# Fitting an antibody Fv to an ArsR-type helix-turn-helix protein

A surface that mixes charged, polar and hydrophobic groups poses a chemical problem. Covering its nonpolar parts is favorable, but each polar group buried along the way gives up water and needs a new partner. The target here, a bacterial HTH ArsR-type domain-containing protein, presented such a surface to an antibody Fv. All structures and binding effects described below were inferred by computation, and none was observed in an experiment.

Target sequence: MEKYNQINREHTHSHSTPIEEYPIGEETLYNLAELFKVFGDPTRIRILYALSAQELCVQDIADTLSMTQSAISHQLRILKQMSLVKYRRDGKTVYYSLADDHVSTIMKQGLEHVCE

Starting Fv: VH: QVQLVQSGAEVKKPGSSVKVSCKASGYTFTSYSISWVRQAPGQGLEWMGRINPGSGDTNYAQKFQGRVTITADKSTSTAYMELSSLRSEDTAVYYCARLVLTVTLGYPMDYWGQGTTVTVSS VL: QSVLTQPPSASGTPGQRVTISCSGSSSKTKAFPINWYQQLPGTAPKLLIYDNNKRPRGVPDRFSGSKSGTSASLAISGLQSEDEADYYCAAWDFFINEIVFGGGIKLTVL

Modelled complex:
């Protein structure tokens, strides 16, 4: 990144403090790549899209996507491990939602990009 | 046969609140969200919000955030919409509608209540 | 700025085919499945077409929907006098998490 690497040729800004003082480490970039691999699955993207609209239980997701509940539960476990979804229990039913606004923002930006 | 039956017409003064009911029958109430849509005289349709009666999850249109409260009573299969701080421009027909989650996430409203006329007069 | 835009009116004569339009205001509307509602005078709206081109049970096959890019259309073939109504397009706008309606189009059957 030329502008990033050259901030201090001009300097000062005291808060123009070079990003090089806080470099993004290789581990962080690896984790970012792993995150996008999880997004890069057609089934997981459909689950995340459904959950961006409303909180849903496993049966609702399965019915909506025409898949088995066991297949959906497997995908939700992967999404939960990456902190992309969260859940709450209401009696016997577990309801899933997007983990936070960052997940929704990623989905919105990606969708906007592919729609041009 | 799916039916949504709404409470009767209301006449209200500015600054008051109105609570419209929508009783559902002919299907599993907790399996579908209920949407509320209004239509001022001579105007188009305007979505107000929805509730998932199973989870209790709600979502309100930004225009009504802070003034609208949508609730559901599972024991009576009835949804409610309450609009507070009424103004004359809130005069409209208020509809409830059953909201369907389709595989493409289109969210069509497949069954509608008959409408409730709310008149706000000073 | 409205997310979905419709002309205010359209007209046709009995037996003709008429096309009613709905335009998205930005490229993001390419992702929105479009639903169509018919509202006869003095009545509640009725779902006519969902997910761009699907008809609910009981809607005659002379009603059809299509979508290309940001533009959606409702076609009515064999126009009948009872088709005189207001027609609304609608979509769930993923970006604001709201259902949005077009302004509605008044179809007059002459």
């Amino acid at each position: 990144m030329e502008k990033y690497n050259q901030i201090n040729r001009e300097h000062t800004h005291s808060h123009s403090t070079p990003i090089e003082e806080y470099p993004i480490g290789e581990e962080t970039l690896y984790n970012l790549a792993e995150l996008f691999k999880v997004f890069g699955d057609p089934t997981r993207i459909r689950i995340l899209y459904a959950l961006s609209a409303q909180e849903l239980c496993v049966q609702d997701i399965a019915d909506t996507l025409s898949m088995t509940q066991s297949a959906i539960s497997h995908q939700l476990r992967i999404l939960k491990q990456m902190s992309l979804v969260k859940y709450r229990r209401d009696g016997k039913t577990v309801y899933y939602s997007l983990a936070d606004d960052h997940v929704s923002t990623i989905m919105k930006q990606g969708l906007e990009h592919v729609c041009e | 046969q799916v039916q949504l039956v709404q409470s009767g017409a209301e006449v209200k003064k500015p600054g008051s609140s109105v609570k419209v009911s929508c009783k559902a029958s002919g299907y599993t109430f907790t399996s579908y969200s209920i949407s509320w849509v209004r239509q001022a005289p001579g105007q188009g349709l305007e979505w107000m919000g929805r509730i998932n009666p199973g989870s209790g999850d709600t979502n309100y249109a930004q225009k009504f955030q802070g003034r609208v409260t949508i609730t559901a009573d599972k024991s009576t299969s009835t949804a409610y919409m309450e609009l507070s701080s009424l103004r004359s421009e809130d005069t409209a027909v208020y509809y409830c509608a059953r909201l369907v989650l389709t595989v493409t996430l289109g969210y069509p409203m497949d069954y509608w209540g008959q409408g409730t006329t709310v008149t706000v007069s000073s | 700025q409205s997310v979905l835009t419709q002309p205010p009116s359209a007209s046709g004569t009995p037996g003709q085919r008429v096309t009613i339009s709905c335009s998205g205001s930005s490229s993001k509307t390419k992702a929105f499945p479009i639903n169509w509602y018919q509202q006869l005078p003095g009545t509640a709206p009725k779902l006519l077409i969902y997910d761009n081109n699907k008809r609910p049970r009981g809607v005659p096959d002379r009603f059809s929907g299509s979508k290309s890019g940001t533009s959606a259309s409702l076609a009515i073939s064999g126009l009948q006098s009872e088709d005189e109504a207001d027609y609304y397009c609608a979509a769930w706008d993923f970006f604001i998490n709201e259902i949005v309606f077009g302004g509605g189009i008044k179809l007059t059957v002459l």

Residues are numbered sequentially along each chain, without an antibody numbering scheme. Each step made one or more swaps in the template, meaning the best design up to that point.

## CDR-H3 and its neighboring loops

Step 1 combined heavy-chain D57L, V103W and L105V, and predicted affinity fell. The swaps replaced an acid in CDR-H2 with a hydrophobic residue and reshaped CDR-H3 with a large indole and a shorter, branched side chain. Neither the starting Fv nor the variant could be placed reliably on the target, so no contact explained the loss.

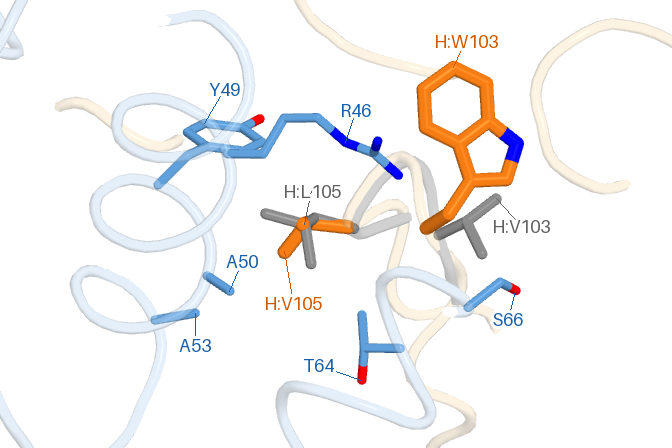
Heavy-chain V103W and L105V are shown with target R46, Y49, A50, A53, T64 and S66, with old side chains in gray, new ones in orange and target residues in blue. Throughout, dashed lines are the polar contacts of just the one model drawn; the text follows the consensus of the predictions, so the two can differ.

In step 2, heavy-chain L101N underperformed in silico. A polar amide replaced a hydrophobic side chain of similar size in CDR-H3, but the binding geometry remained too uncertain to show a cause.

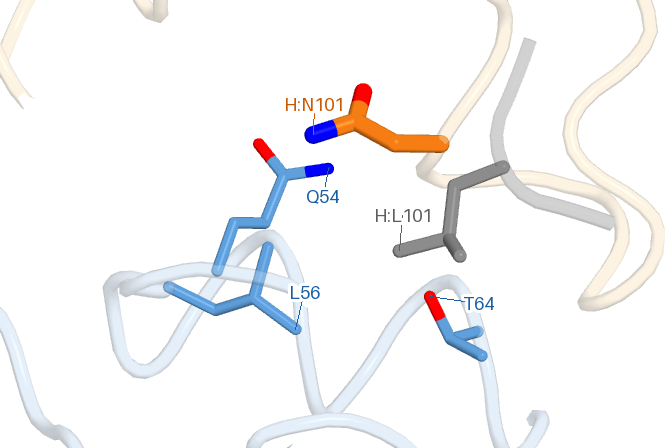
Heavy-chain L101N is shown with target Q54, L56 and T64.

Step 3 joined heavy-chain Y107S to light-chain S27D and F95W, with a negative predicted effect. CDR-H3 lost an aromatic ring, CDR-L1 gained a charge and CDR-L3 received a larger ring. With the complex still undefined, none of these could be singled out.

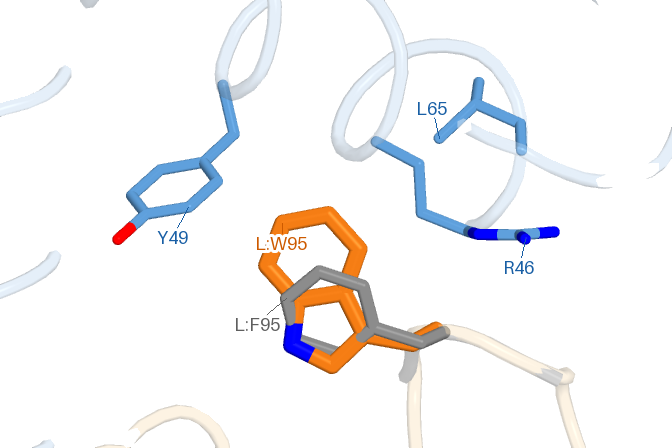
Light-chain F95W is shown with target R46, Y49 and L65, with the old binder superimposed on the new pose.

Light-chain K30W, in step 4, brought a predicted loss. Exchanging a flexible cation in CDR-L1 for a rigid aromatic group produced no dependable binding mode to interpret. The starting Fv remained the template.

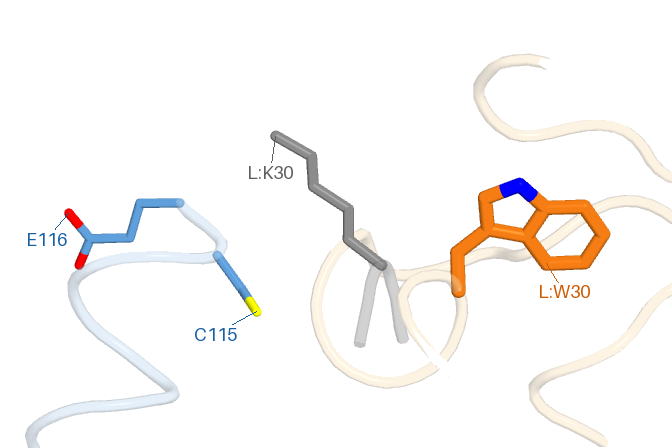
Light-chain K30W is shown with target C115 and E116.

## CDR-H2, CDR-L3 and the surface around target Q54

Step 5 made the single swap heavy-chain D57S, and predicted affinity rose. The Fv now took up a well-defined position, with the new CDR-H2 serine resting against target E55. An aspartate there would have brought like charges together, so a small, neutral hydroxyl side chain plausibly suited the site better. The leucine of step 1 had also removed the charge, but its companion swaps obscured its own effect. The S57 design became the template.

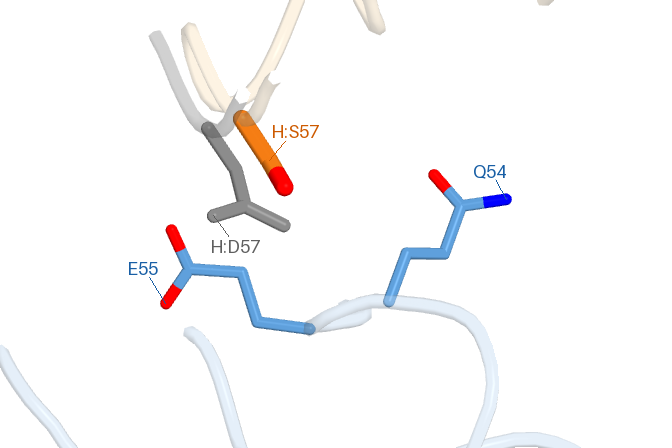
Heavy-chain D57S is shown with target Q54 and E55.

With heavy-chain G54F in step 6, predicted affinity decreased sharply. The backbone of this CDR-H2 glycine had formed a hydrogen bond to Y95, on a target strand, and the variant no longer docked convincingly. Glycine permits close approaches and backbone angles that other residues disfavor, and phenylalanine may have prevented either.

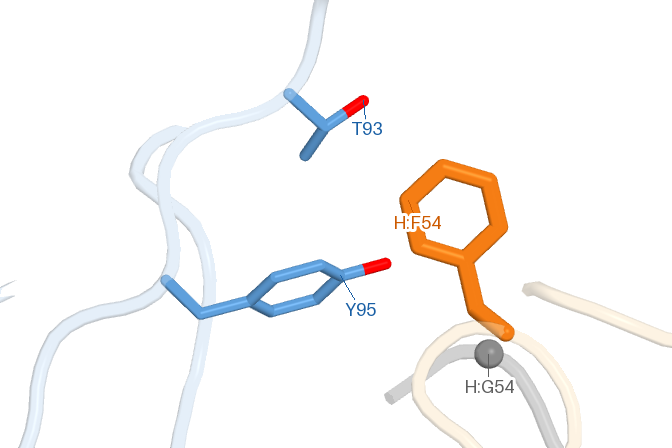
Heavy-chain G54F is shown with target T93 and Y95.

Step 7 introduced heavy-chain V103Y with light-chain F94W and N97W, for a large predicted loss. In the template, light-chain F94 lay against target Y49, S52, M107, K108 and L111. Heavy-chain V103 only grazed target R46 and T64, as light-chain N97 did target S52 and A53. Every swap added bulk and the defined binding mode disappeared, which suggested crowding without locating it.

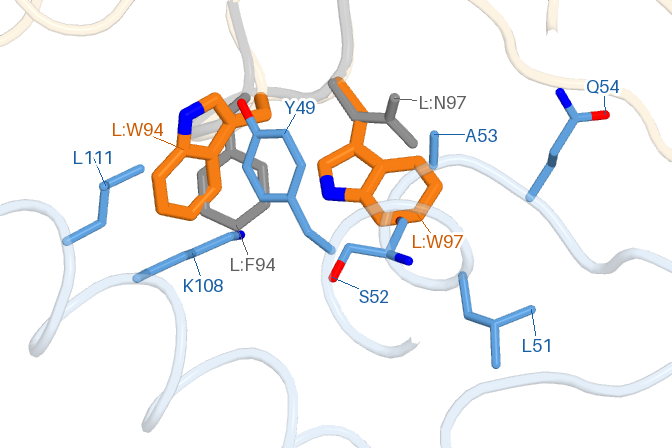
Light-chain F94W and N97W are shown with target Y49, S52, A53, Q54, K108 and L111, with the variant superimposed on the earlier pose.

Heavy-chain S33N and R50Q and light-chain F95D, tried together in step 8, underperformed badly in silico. Heavy-chain S33 had brushed target Q54, while heavy-chain R50 lay against that glutamine and hydrogen-bonded to the backbone of target A53. Light-chain F95 had nestled against K108, L111 and E112 on a target helix, with its backbone bonded to K108. An aspartate there would give up nonpolar contact and put an acid near E112. That was only one possible cause, since the swaps came together and the variant's placement was uncertain.

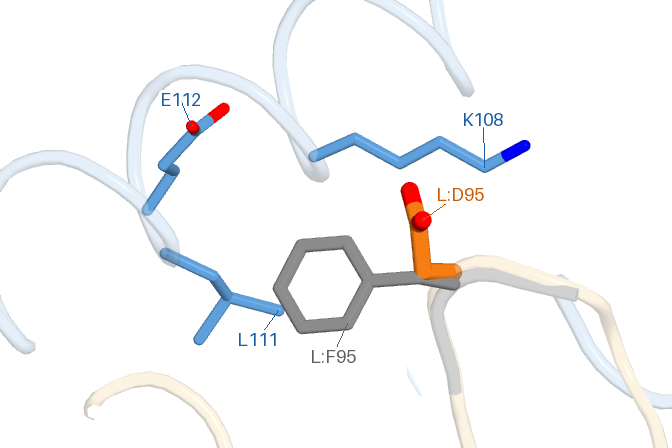
Light-chain F95D is shown with target K108, L111 and E112.

Step 9 tested heavy-chain V103Q alone, and predicted affinity was essentially unchanged. Where valine had skimmed target R46 and T64, glutamine leaned on target D63. Heavy-chain T102 and L105 gained contact with target D60 and T64, respectively, while heavy-chain N52 lost its hydrogen bond to target Q54 and heavy-chain L101 left T64. The gains and losses apparently balanced, and the template kept valine.

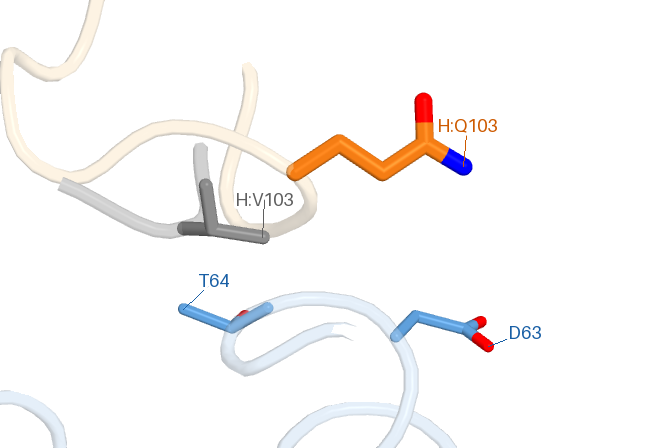
Heavy-chain V103Q is shown with target D63 and T64, with the old binder superimposed on the new pose.

The predicted effect of light-chain N97F, in step 10, was strongly negative. This CDR-L3 asparagine had made only glancing contact with target S52 and A53, yet its replacement left no credible docking geometry. The ring may have lacked room, or the amide may have helped shape the loop. A sparse contact does not necessarily mark a cavity that can be filled.

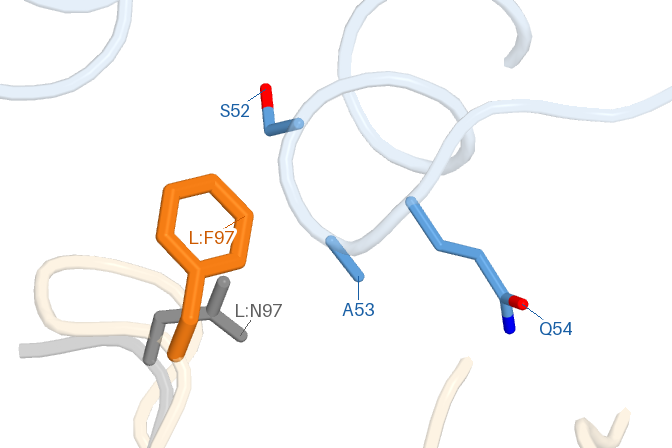
Light-chain N97F is shown with target S52, A53 and Q54, with the variant superimposed on the earlier pose.

In step 11, heavy-chain S57T left predicted affinity about level. Threonine kept serine's contact with target E55 and added a hydrogen bond to it. The new bond may have done little more than replace bonds to water, as often happens at protein surfaces. Either small hydroxyl residue seemed acceptable, and serine stayed.

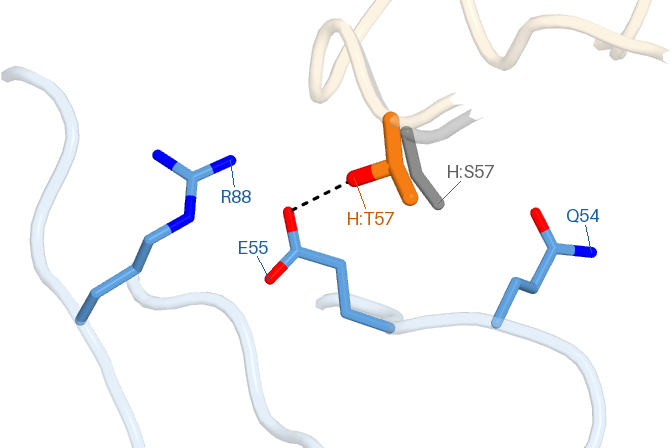
Heavy-chain S57T is shown with target Q54, E55 and R88.

## CDR-H1 and the target helices

Step 12 combined heavy-chain S33D and V103A with light-chain F94I, and the result was a large predicted gain. In CDR-H1, aspartate turned serine's faint contact with target Q54 into a hydrogen bond, a natural pairing of a carboxylate with an amide. Heavy-chain A103 grazed target R46 and T64, much as valine had. Light-chain I94 settled against target S52 and A53, giving up the wider reach of phenylalanine, and heavy-chain R50 lost its bond to the target A53 backbone.

The new polar contact, an easier fit of the smaller side chains, or both could have been responsible, since no variant separated them. All three swaps passed into the template.

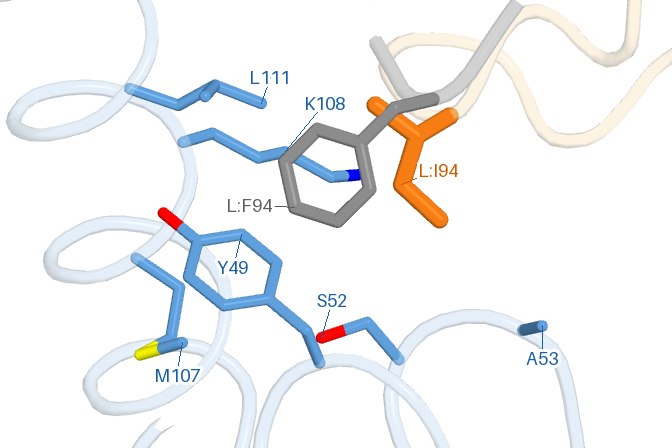
Light-chain F94I is shown with target Y49, S52, A53, M107, K108 and L111.

Heavy-chain F29R outperformed that template in silico in step 13. The CDR-H1 phenylalanine had made no persistent contact with the target, whereas arginine formed salt bridges with target D60 and D63. These acids lay about one helical turn apart, an arrangement suited to a long side chain ending in a broad, positive guanidinium group. Heavy-chain S31 also gained a hydrogen bond to D60. Charge complementarity was the likely source of the improvement, and R29 was carried forward.

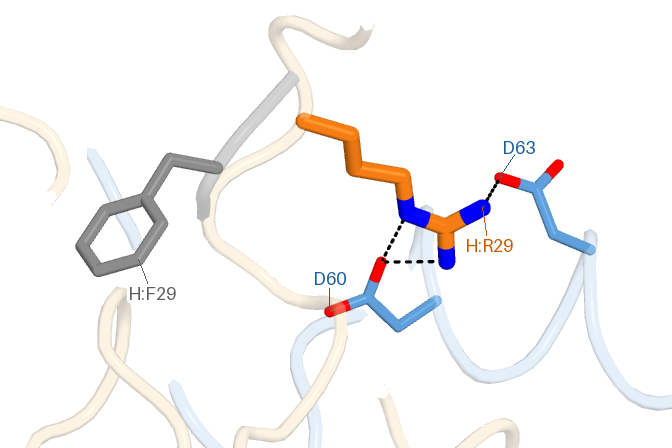
Heavy-chain F29R is shown with target D60 and D63, with the old binder superimposed on the new pose.

## The heavy-chain loops facing target E55, L56 and T64

Step 14 made the swap heavy-chain L101D, and predicted affinity fell steeply. The leucine had rested against target L56 and T64, and the variant could not be positioned with confidence. A carboxylate is costly to strip of water and offers little to a nonpolar neighbor. Together with the predicted loss for asparagine in step 2, this suggested that the position called for a hydrophobic side chain.

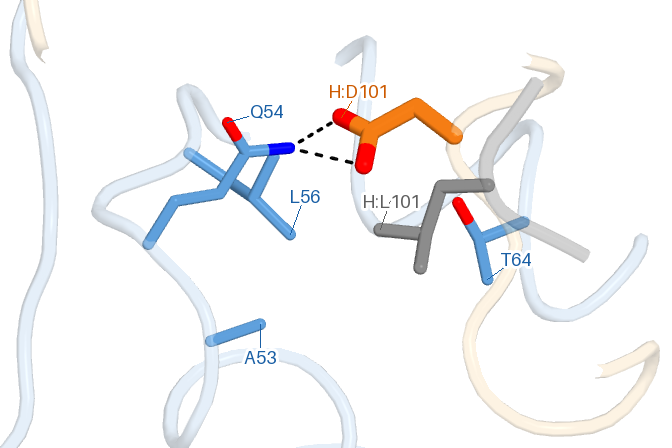
Heavy-chain L101D is shown with target A53, Q54, L56 and T64.

Heavy-chain S55Q, in step 15, gave a large predicted loss. The CDR-H2 serine had fitted against target E55 and Y95, with its backbone hydrogen-bonded to target R88. Glutamine still touched E55 and Y95 and bonded to the E55 backbone, and heavy-chain Y107 gained contact with target A53. However, the R88 bond disappeared, heavy-chain G54 lost its bond to Y95, and heavy-chain R50 let go of target Q54. The longer side chain appeared to make its own bond at the expense of the surrounding loop.

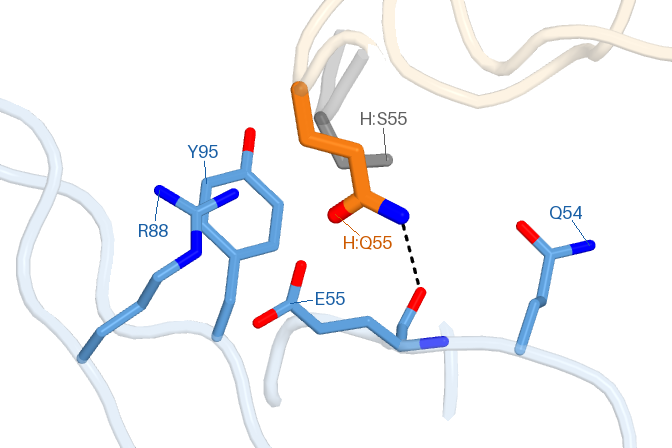
Heavy-chain S55Q is shown with target Q54, E55, R88 and Y95.

Step 16 brought together heavy-chain N52I and A103P and light-chain K30E, and predicted affinity decreased greatly. Heavy-chain N52 had hydrogen-bonded to target Q54, which an isoleucine side chain cannot do. Heavy-chain A103 had lightly touched target R46, Y49, T64 and L65, and proline would restrict its backbone. Light-chain K30 had lain against target C115 and bonded to its backbone, an interaction that charge reversal would probably disturb. The variant had no reliable binding mode, and any of the swaps could have contributed.

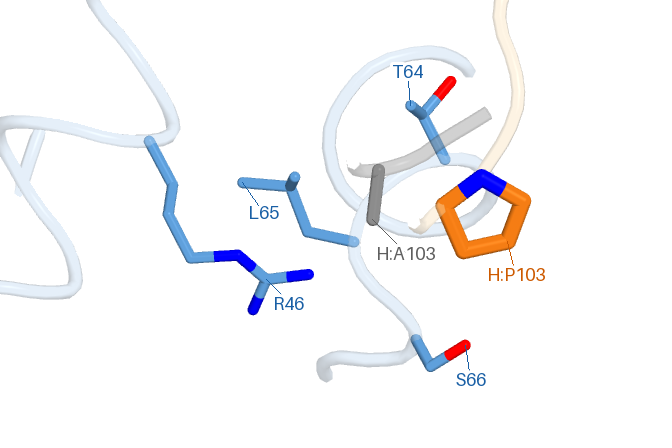
Heavy-chain A103P is shown with target R46, T64, L65 and S66.

In step 17, heavy-chain T102L had a strongly negative predicted effect. Threonine had scarcely reached target T64, whereas leucine lay against target D63. The backbones of heavy-chain L101 and A103 gained hydrogen bonds to T64 and the D63 backbone, respectively, and heavy-chain Y107 met target A53. In exchange, L101 lost its packing against T64, Y107 lost its bond to target Q54, and light-chain F95 lost its backbone bond to target K108. CDR-H3 seemed to have shifted, trading established contacts for less useful ones, and the swap was not kept.

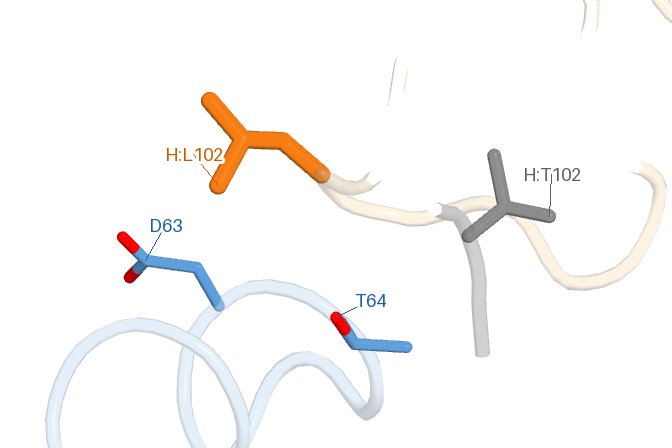
Heavy-chain T102L is shown with target D63 and T64, with the old binder superimposed on the new pose.

## The interface as a whole

The best design was the template from step 13, which carried heavy-chain F29R, S33D, D57S and V103A and light-chain F94I. It far outperformed the starting Fv in silico, and its interface was modelled with confidence.

Final Fv: VH: QVQLVQSGAEVKKPGSSVKVSCKASGYTRTSYDISWVRQAPGQGLEWMGRINPGSGSTNYAQKFQGRVTITADKSTSTAYMELSSLRSEDTAVYYCARLVLTATLGYPMDYWGQGTTVTVSS VL: QSVLTQPPSASGTPGQRVTISCSGSSSKTKAFPINWYQQLPGTAPKLLIYDNNKRPRGVPDRFSGSKSGTSASLAISGLQSEDEADYYCAAWDIFINEIVFGGGIKLTVL

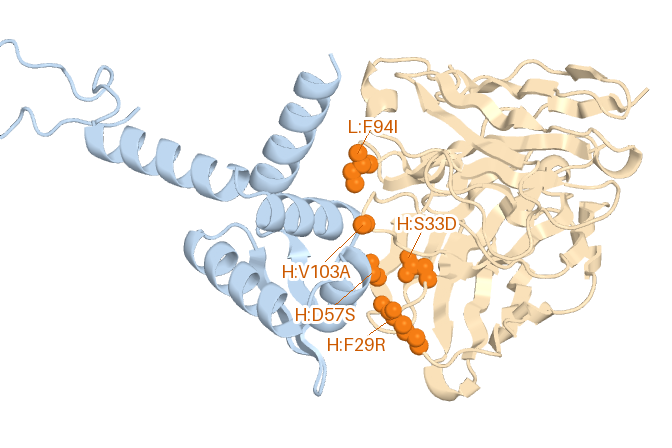
The whole final complex is shown with the target in pale blue, the binder in pale orange and the side chains that differ from the start as orange spheres.

The predictions favored a binder that surrounded target Q54 with hydrogen-bonding side chains, here heavy-chain D33, R50, N52 and Y107. Beside them, they favored a compact CDR-H2, with heavy-chain G54 and S55 offering their backbones to target Y95 and R88, and serine or threonine at heavy-chain position 57 facing target E55. The target's acidic D60 and D63 were matched by a positive side chain, heavy-chain R29, supported by heavy-chain S31.

Hydrophobic side chains suited the flanking surfaces: heavy-chain L101 against target L56 and T64, heavy-chain L105 against target Y49 and A53, and light-chain F95 against target K108, L111 and E112. Light-chain K30 added a hydrogen bond to the target C115 backbone. Of these, only L101 was swapped alone once the interface was defined. The smaller heavy-chain A103 and light-chain I94 were supported only as a group with heavy-chain D33.

The predictions argued against an acid at heavy-chain position 57, a small polar or acidic residue at heavy-chain position 101, and added bulk at heavy-chain positions 54, 55 and 102 or light-chain position 97. More generally, they gave no reward to new contacts that came at the cost of the hydrogen bonds around target Q54.